# Mutating a helical minibinder against RsfS

A tryptophan lies on a strand of the ribosomal silencing factor RsfS, its broad indole ring offering a surface for a binder to cover. Nearby are a loop bearing proline and phenylalanine, a helical stretch containing tyrosines and leucines, and several charged side chains.

The target sequence is: MTATDQALDALALAARAADSKGGDDLVALDVSGPLPFTDVFLLVSGNSERNVIAIADEIEDTLREAGVSTLRREGHSTGRWILLDFGDLVVHVFHPEDRLYYGLERLWLDCPAVPVAPLLAG

The starting binder, 66 residues arranged in two helices, is: MRRRRRRRRRRRIRRLRFELFRELIKKFIEYARESGGHDEAFGRFIKYLLDRLERFLERADEEERR

Co-folded model of the target and the binder:
Amino acid sequence: MTATDQALDALALAARAADSKGGDDLVALDVSGPLPFTDVFLLVSGNSERNVIAIADEIEDTLREAGVSTLRREGHSTGRWILLDFGDLVVHVFHPEDRLYYGLERLWLDCPAVPVAPLLAG
Amino acid sequence: MRRRRRRRRRRRIRRLRFELFRELIKKFIEYARESGGHDEAFGRFIKYLLDRLERFLERADEEERR
């Protein structure tokens, strides 16, 4: 099973929003194989706790303007690992130390990467 | 007729994805133990995954009931 066009559209918006706020190390993974309830994880690093929060807020705002509601938000006040659930897309915004510490990408090594660079150019 | 076929397909897809998800959850739990029982943030992530799975199964069941 592969990610839907709707999930990929939301991914593009989220990736652009993250980039606009200085998001770094953007990685998108098609997790639709192992997870029955979502299609794509987007991982983003901020450069500080404050920047992590700002990135998450911008992503939420951008997707809300496009008609995509945040279904669930975890960890927002920490600025360390914020999870934003948009349904077919789940975004993880990390402080750089937490990105390295948890190594979330390693848990999904068997999942295809979705190229992010083309999404930022368009 | 369309609902009956959709219900059978959804049950099969749900079962297969659930089995894969169970194996990933076992991996996550083992990883947490090896890393010293980490920690509220990782625990929140695991709980999030389990809650989403429960909601997915509840929605599938509701669609079957009418």

All structures and binding outcomes here come from prediction, not experiment. Each design mutates the template, the best binder so far, and is compared with it. Mutated positions always belong to the binder.

## Design 1: S to L at position 35, Y to F at position 48

The modelled interface improves, and both mutations enter the template. Near the end of the first helix, S35 only grazed target Y101, whereas leucine lies against Y101 and Y102. In the second helix, F48 gives up the tyrosine's hydrogen bond to target D85 but keeps R72, L83 and D85 as neighbours and adds V90. Either gain in nonpolar contact could be responsible.

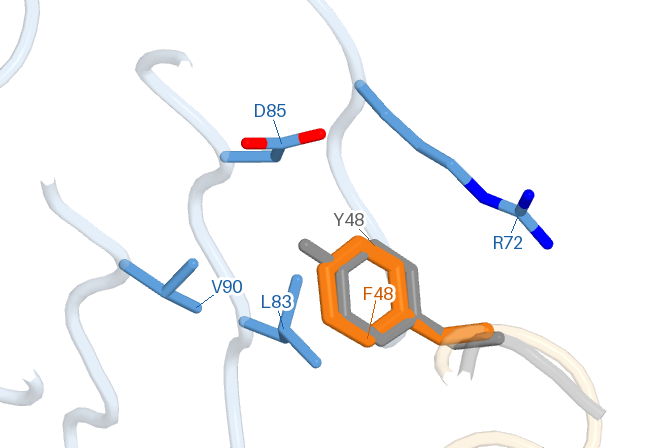
Y to F at position 48 beside target R72, L83, D85 and V90, with the old side chain gray, the new one orange and target residues blue. Each close-up shows one of several predicted models, with close polar atoms joined by dashes; the text counts only contacts that most of the models share.

## Design 2: D to E at position 51, F to W at position 56

The score is essentially unchanged, and the template stays. Both second-helix mutations preserve their contacts: the longer acid still pairs with target R72, and the larger ring still rests on target P36 and F37.

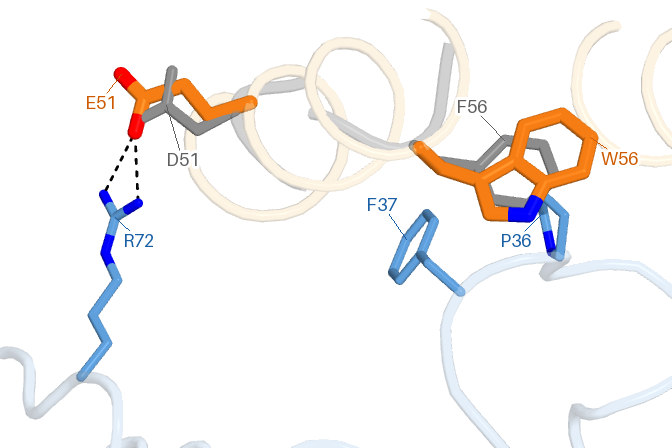
F to W at position 56 and D to E at position 51, with target P36, F37 and R72.

## Design 3: A to P at position 41, R to M at position 44, F to W at position 56

This combination is computed to be unfavorable and is dropped. P41 adds target Y102 to alanine's contact with W81, M44 settles against target E74, and W56 keeps the old contacts. However, binder F42 loses target W81 and L107, and binder R55 approaches the like-charged target R72. These indirect changes may outweigh the local gains.

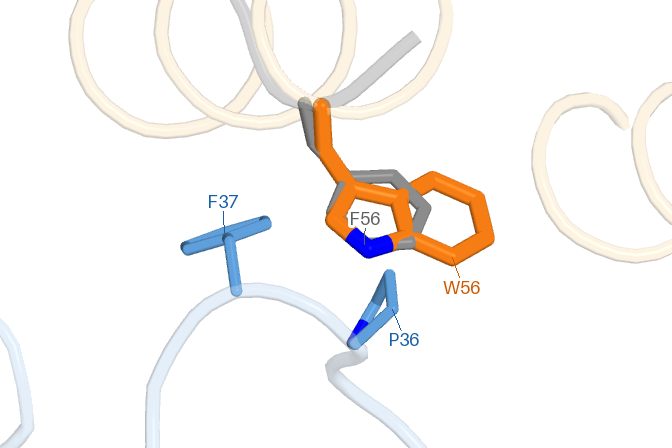
F to W at position 56, with target P36 and F37.

## Design 4: Y to E at position 31, F to L at position 45, L to F at position 49

The modelled interface deteriorates sharply, leaving no reliable placement of the binder. In the template, Y31 hydrogen-bonds to the backbone of target Y102, F45 sits among target F41, W81, H92 and L104, and L49 touches target F37. Leucine may underfill the site of F45, but the three mutations cannot be separated.

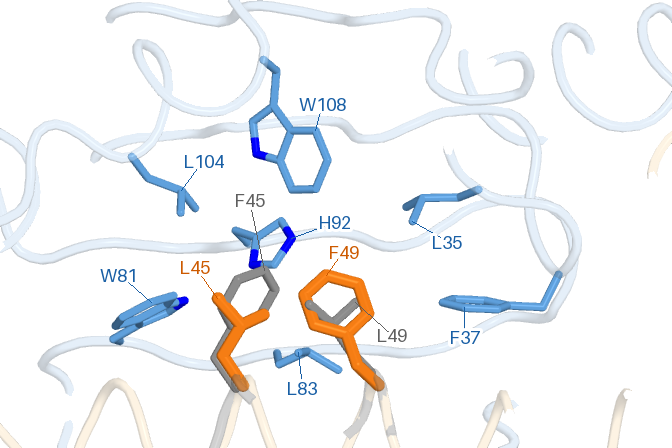
F to L at position 45 and L to F at position 49, with target L35, F37, W81, L83, H92, L104 and W108.

## Design 5: R to K at position 17, F to I at position 45, F to H at position 56

The design is far inferior by the score, and its docking is uncertain. R17 had no stable contact to lose, while histidine is a more polar partner for target P36 and F37. A smaller aliphatic residue at 45 again accompanies a collapse, suggesting that this largely aromatic pocket prefers a ring.

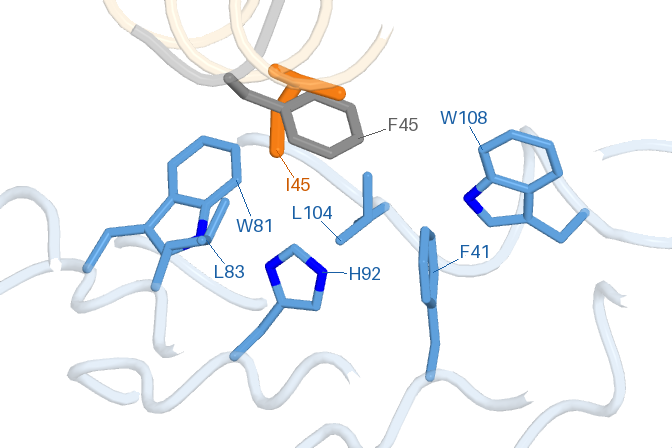
F to I at position 45, with target F41, W81, L83, H92, L104 and W108.

## Design 6: R to M at position 44, L to F at position 53, F to W at position 56

These mutations are computed to be favorable and are carried forward. M44, like the arginine, only brushes the target. F53 covers target P36 and F37 as leucine did, W56 keeps only P36, and binder L24 gains target L35. Since M44 and W56 also appeared in design 3, the broader side chain at 53 is a plausible contributor, though P41 is absent too.

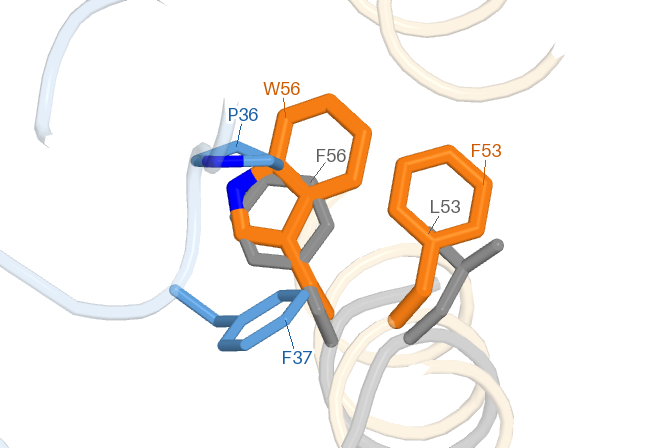
L to F at position 53 and F to W at position 56, with target P36 and F37.

## Design 7: I to L at position 13, R to S at position 17, I to D at position 29

The modelled interface deteriorates, so the template is kept. Of these first-helix positions, only 17 has steady target contact. Serine retains target P36 but loses the hydrogen bond that arginine now makes to the S32 backbone. Binder K27 also loses its bond to the backbone of target L107. The cause remains unresolved.

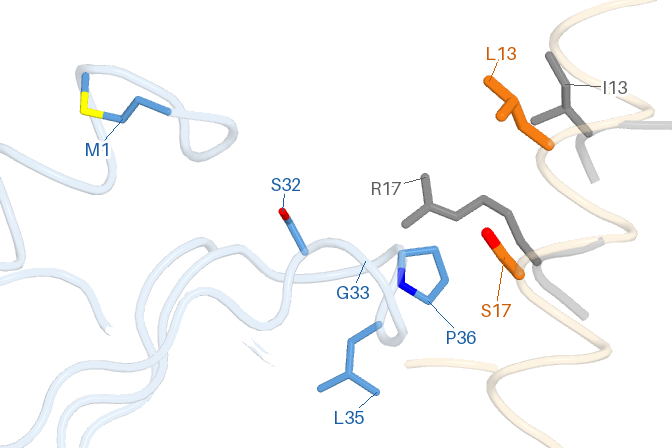
R to S at position 17 and I to L at position 13, with target M1, S32, G33, L35 and P36.

## Design 8: F to L at position 42, F to S at position 48

The pair is computed to be strongly unfavorable, with no dependable binding arrangement. F42 had bridged target W81, Y102 and L107, and F48 had covered the strand surface around target L83 and V90. Serine, small and polar, probably leaves that surface bare.

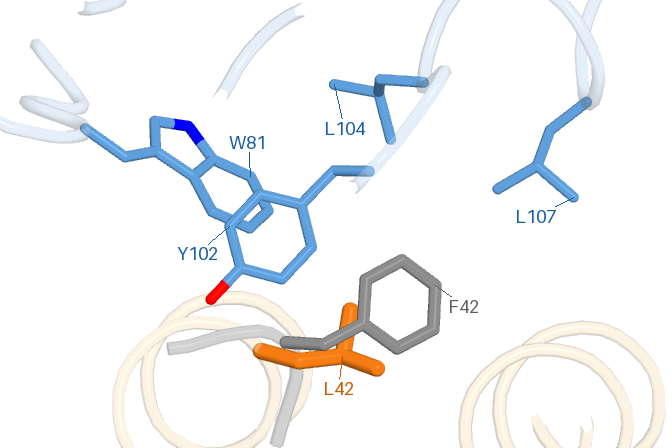
F to L at position 42, with target W81, Y102, L104 and L107.

## Design 9: L to V at position 24, A to P at position 41, E to I at position 64

The design is superior by the score and becomes the template. V24 keeps target W108 while releasing L35, and position 64 has no steady contact in either form. P41 again spans target W81 and Y102, this time without costing binder F42 its contacts. Proline suits the start of a helix and may help here, although design 3 shows that it guarantees nothing.

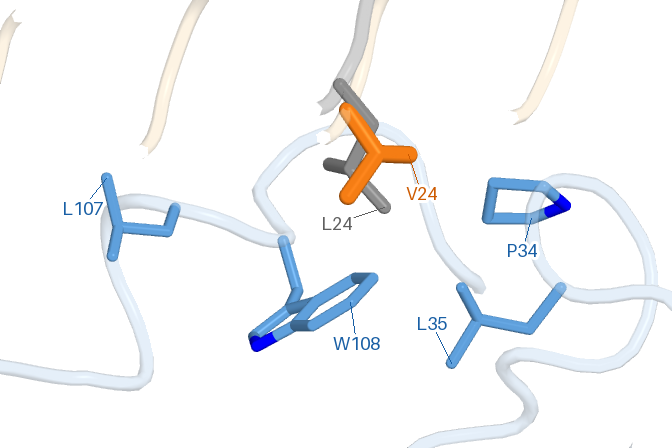
L to V at position 24, with target P34, L35, L107 and W108.

## Design 10: R to N at position 17, Y to Q at position 31, W to L at position 56

The modelled interface deteriorates severely, and the binder has no clear position. Y31 had lain against target Y102, R106 and L107 while hydrogen-bonding to nearby backbone. R17 had bonded to the backbone of target S32 and G33, and W56 had covered P36. Shrinking all three plausibly loosens several attachments at once.

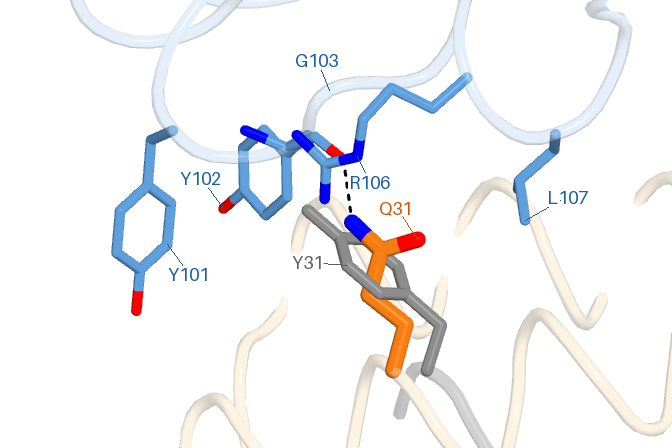
Y to Q at position 31, with target Y101, Y102, G103, R106 and L107.

## Design 11: D to L at position 39, L to F at position 49, F to I at position 53

This design is much inferior by the score and yields no trustworthy complex. Leucine cannot replace the hydrogen bond from D39, in the binder's connecting loop, to target Y102. The other mutations redistribute bulk around target F37. As in design 4, phenylalanine at 49 may crowd that ring.

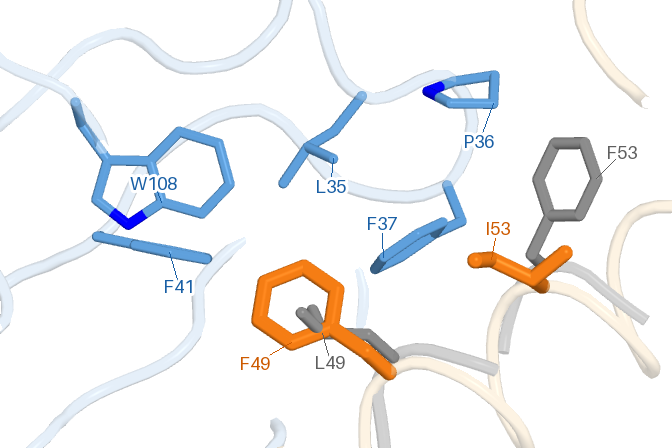
L to F at position 49 and F to I at position 53, with target L35, P36, F37, F41 and W108.

## Design 12: F to V at position 28, R to E at position 55, R to Q at position 66

The modelled interface improves, and all three mutations are retained. E55 forms a salt bridge with target R72, which binder D51 relinquishes. V28 keeps target L107 but loses W108, and Q66 makes no steady contact. Binder Y31 and L35 gain hydrogen bonds to target G103 and Y101, respectively, so the smaller valine may let the first helix seat better.

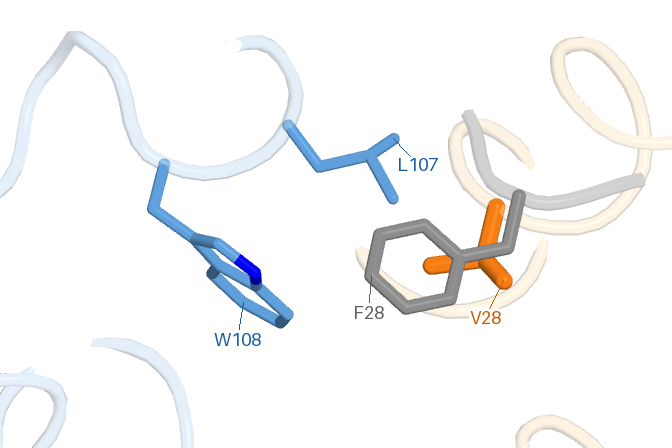
F to V at position 28, with target L107 and W108.

## Design 13: M to F at position 44, E to A at position 55

The computed outcome is neutral, leaving the template in place. Where methionine skimmed target E74, F44 lies against E74, W81 and L83. Alanine removes the salt bridge to target R72, but binder D51 resumes it, suggesting that either acid can serve.

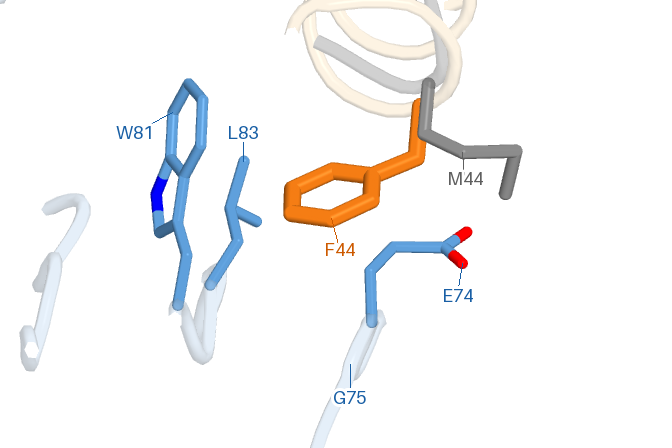
M to F at position 44, with target E74, G75, W81 and L83.

## Design 14: R to S at position 2, F to L at position 21, Y to L at position 31

The mutations are computed to be highly unfavorable. Position 2 has no steady contact before or after. L21 loses the phenylalanine's hold on target L35 and F37, while L31 touches target R106 and L107 without the tyrosine's hydrogen bonds. Binder R17 also loses its bonds to the target backbone, so the first helix appears weakened at separate points.

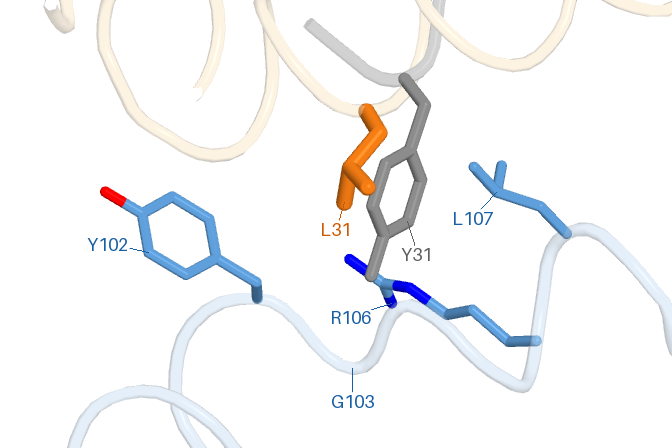
Y to L at position 31, with target Y102, G103, R106 and L107.

## Design 15: R to S at position 17, L to K at position 20, I to D at position 29

The score is about level, and the template stands. S17 loses the bonds to target S32 and G33, K20 only grazes the target P34 that leucine covered, and D29 makes no steady contact. Binder W56 gains a hydrogen bond to the backbone of target P36, perhaps compensating. S17 and D29, shared with design 7, are thus tolerated in this setting.

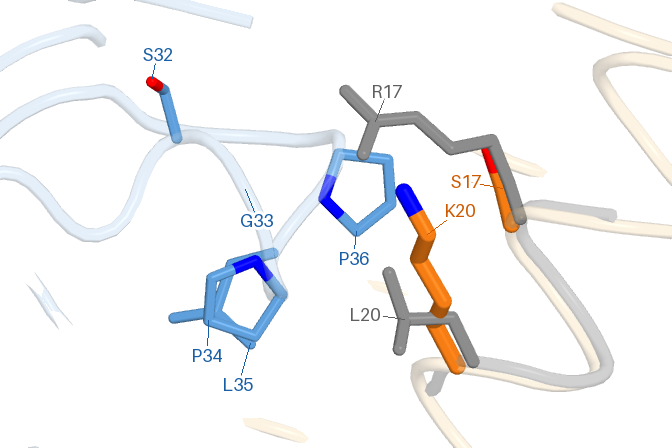
R to S at position 17 and L to K at position 20, with target S32, G33, P34, L35 and P36.

## Design 16: Y to L at position 31, F to I at position 42

The modelled interface holds roughly steady, and neither mutation is adopted. L31 makes only glancing contact with target Y102, L104 and L107, while I42 keeps W81 and Y102 but loses L107. The contacts do not explain this tolerance. It does shift suspicion toward L21 in design 14 and S48 in design 8.

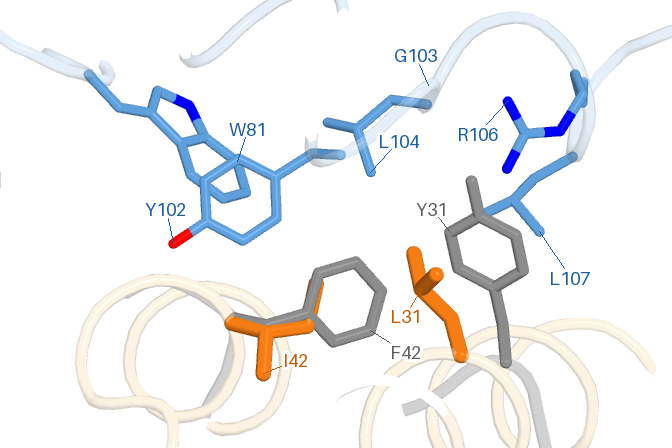
Y to L at position 31 and F to I at position 42, with target W81, Y102, G103, L104, R106 and L107.

## The resulting binder

Design 12 is the best overall, far superior to the start by the score and with a confidently predicted interface.

Its sequence is: MRRRRRRRRRRRIRRLRFELFREVIKKVIEYARELGGHDEPFGMFIKFLLDRFEEWLERADEEIRQ

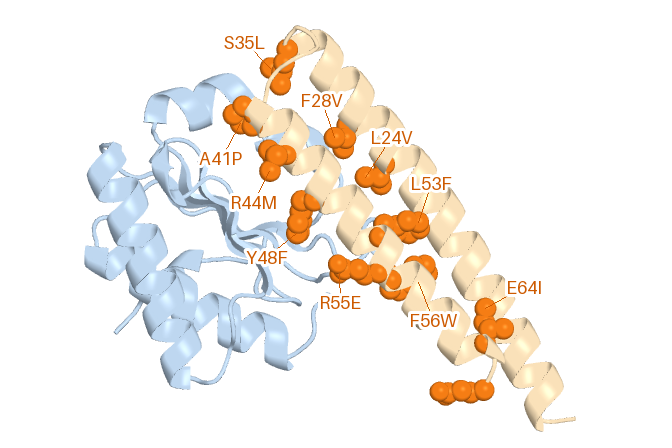
The whole final complex, with the target pale blue, the binder pale orange and side chains that differ from the start as orange spheres.

## What RsfS wants from a binder

The predictions favor broad nonpolar coverage, although every design combines mutations and individual roles remain inferences. Binder F45 fills the pocket beside target W81, and F48 covers target L83 and V90. The target loop around P36 and F37 suits aromatic rings at 21, 53 and 56, with leucine at 49. Along the target's helical stretch from Y101 to W108, the predictions favor L35, P41 and compact valines at 24 and 28. Positions 31 and 42 carry rings in the best design but can accept aliphatic hydrophobes.

Polar contacts complete the interface: binder D39 bonds to target Y102, binder R52 pairs with target D85, and an acid at 51 or 55 meets target R72. The predictions argue against smaller side chains at 21 and 45, serine at 48, phenylalanine at 49, and glutamate or glutamine at 31.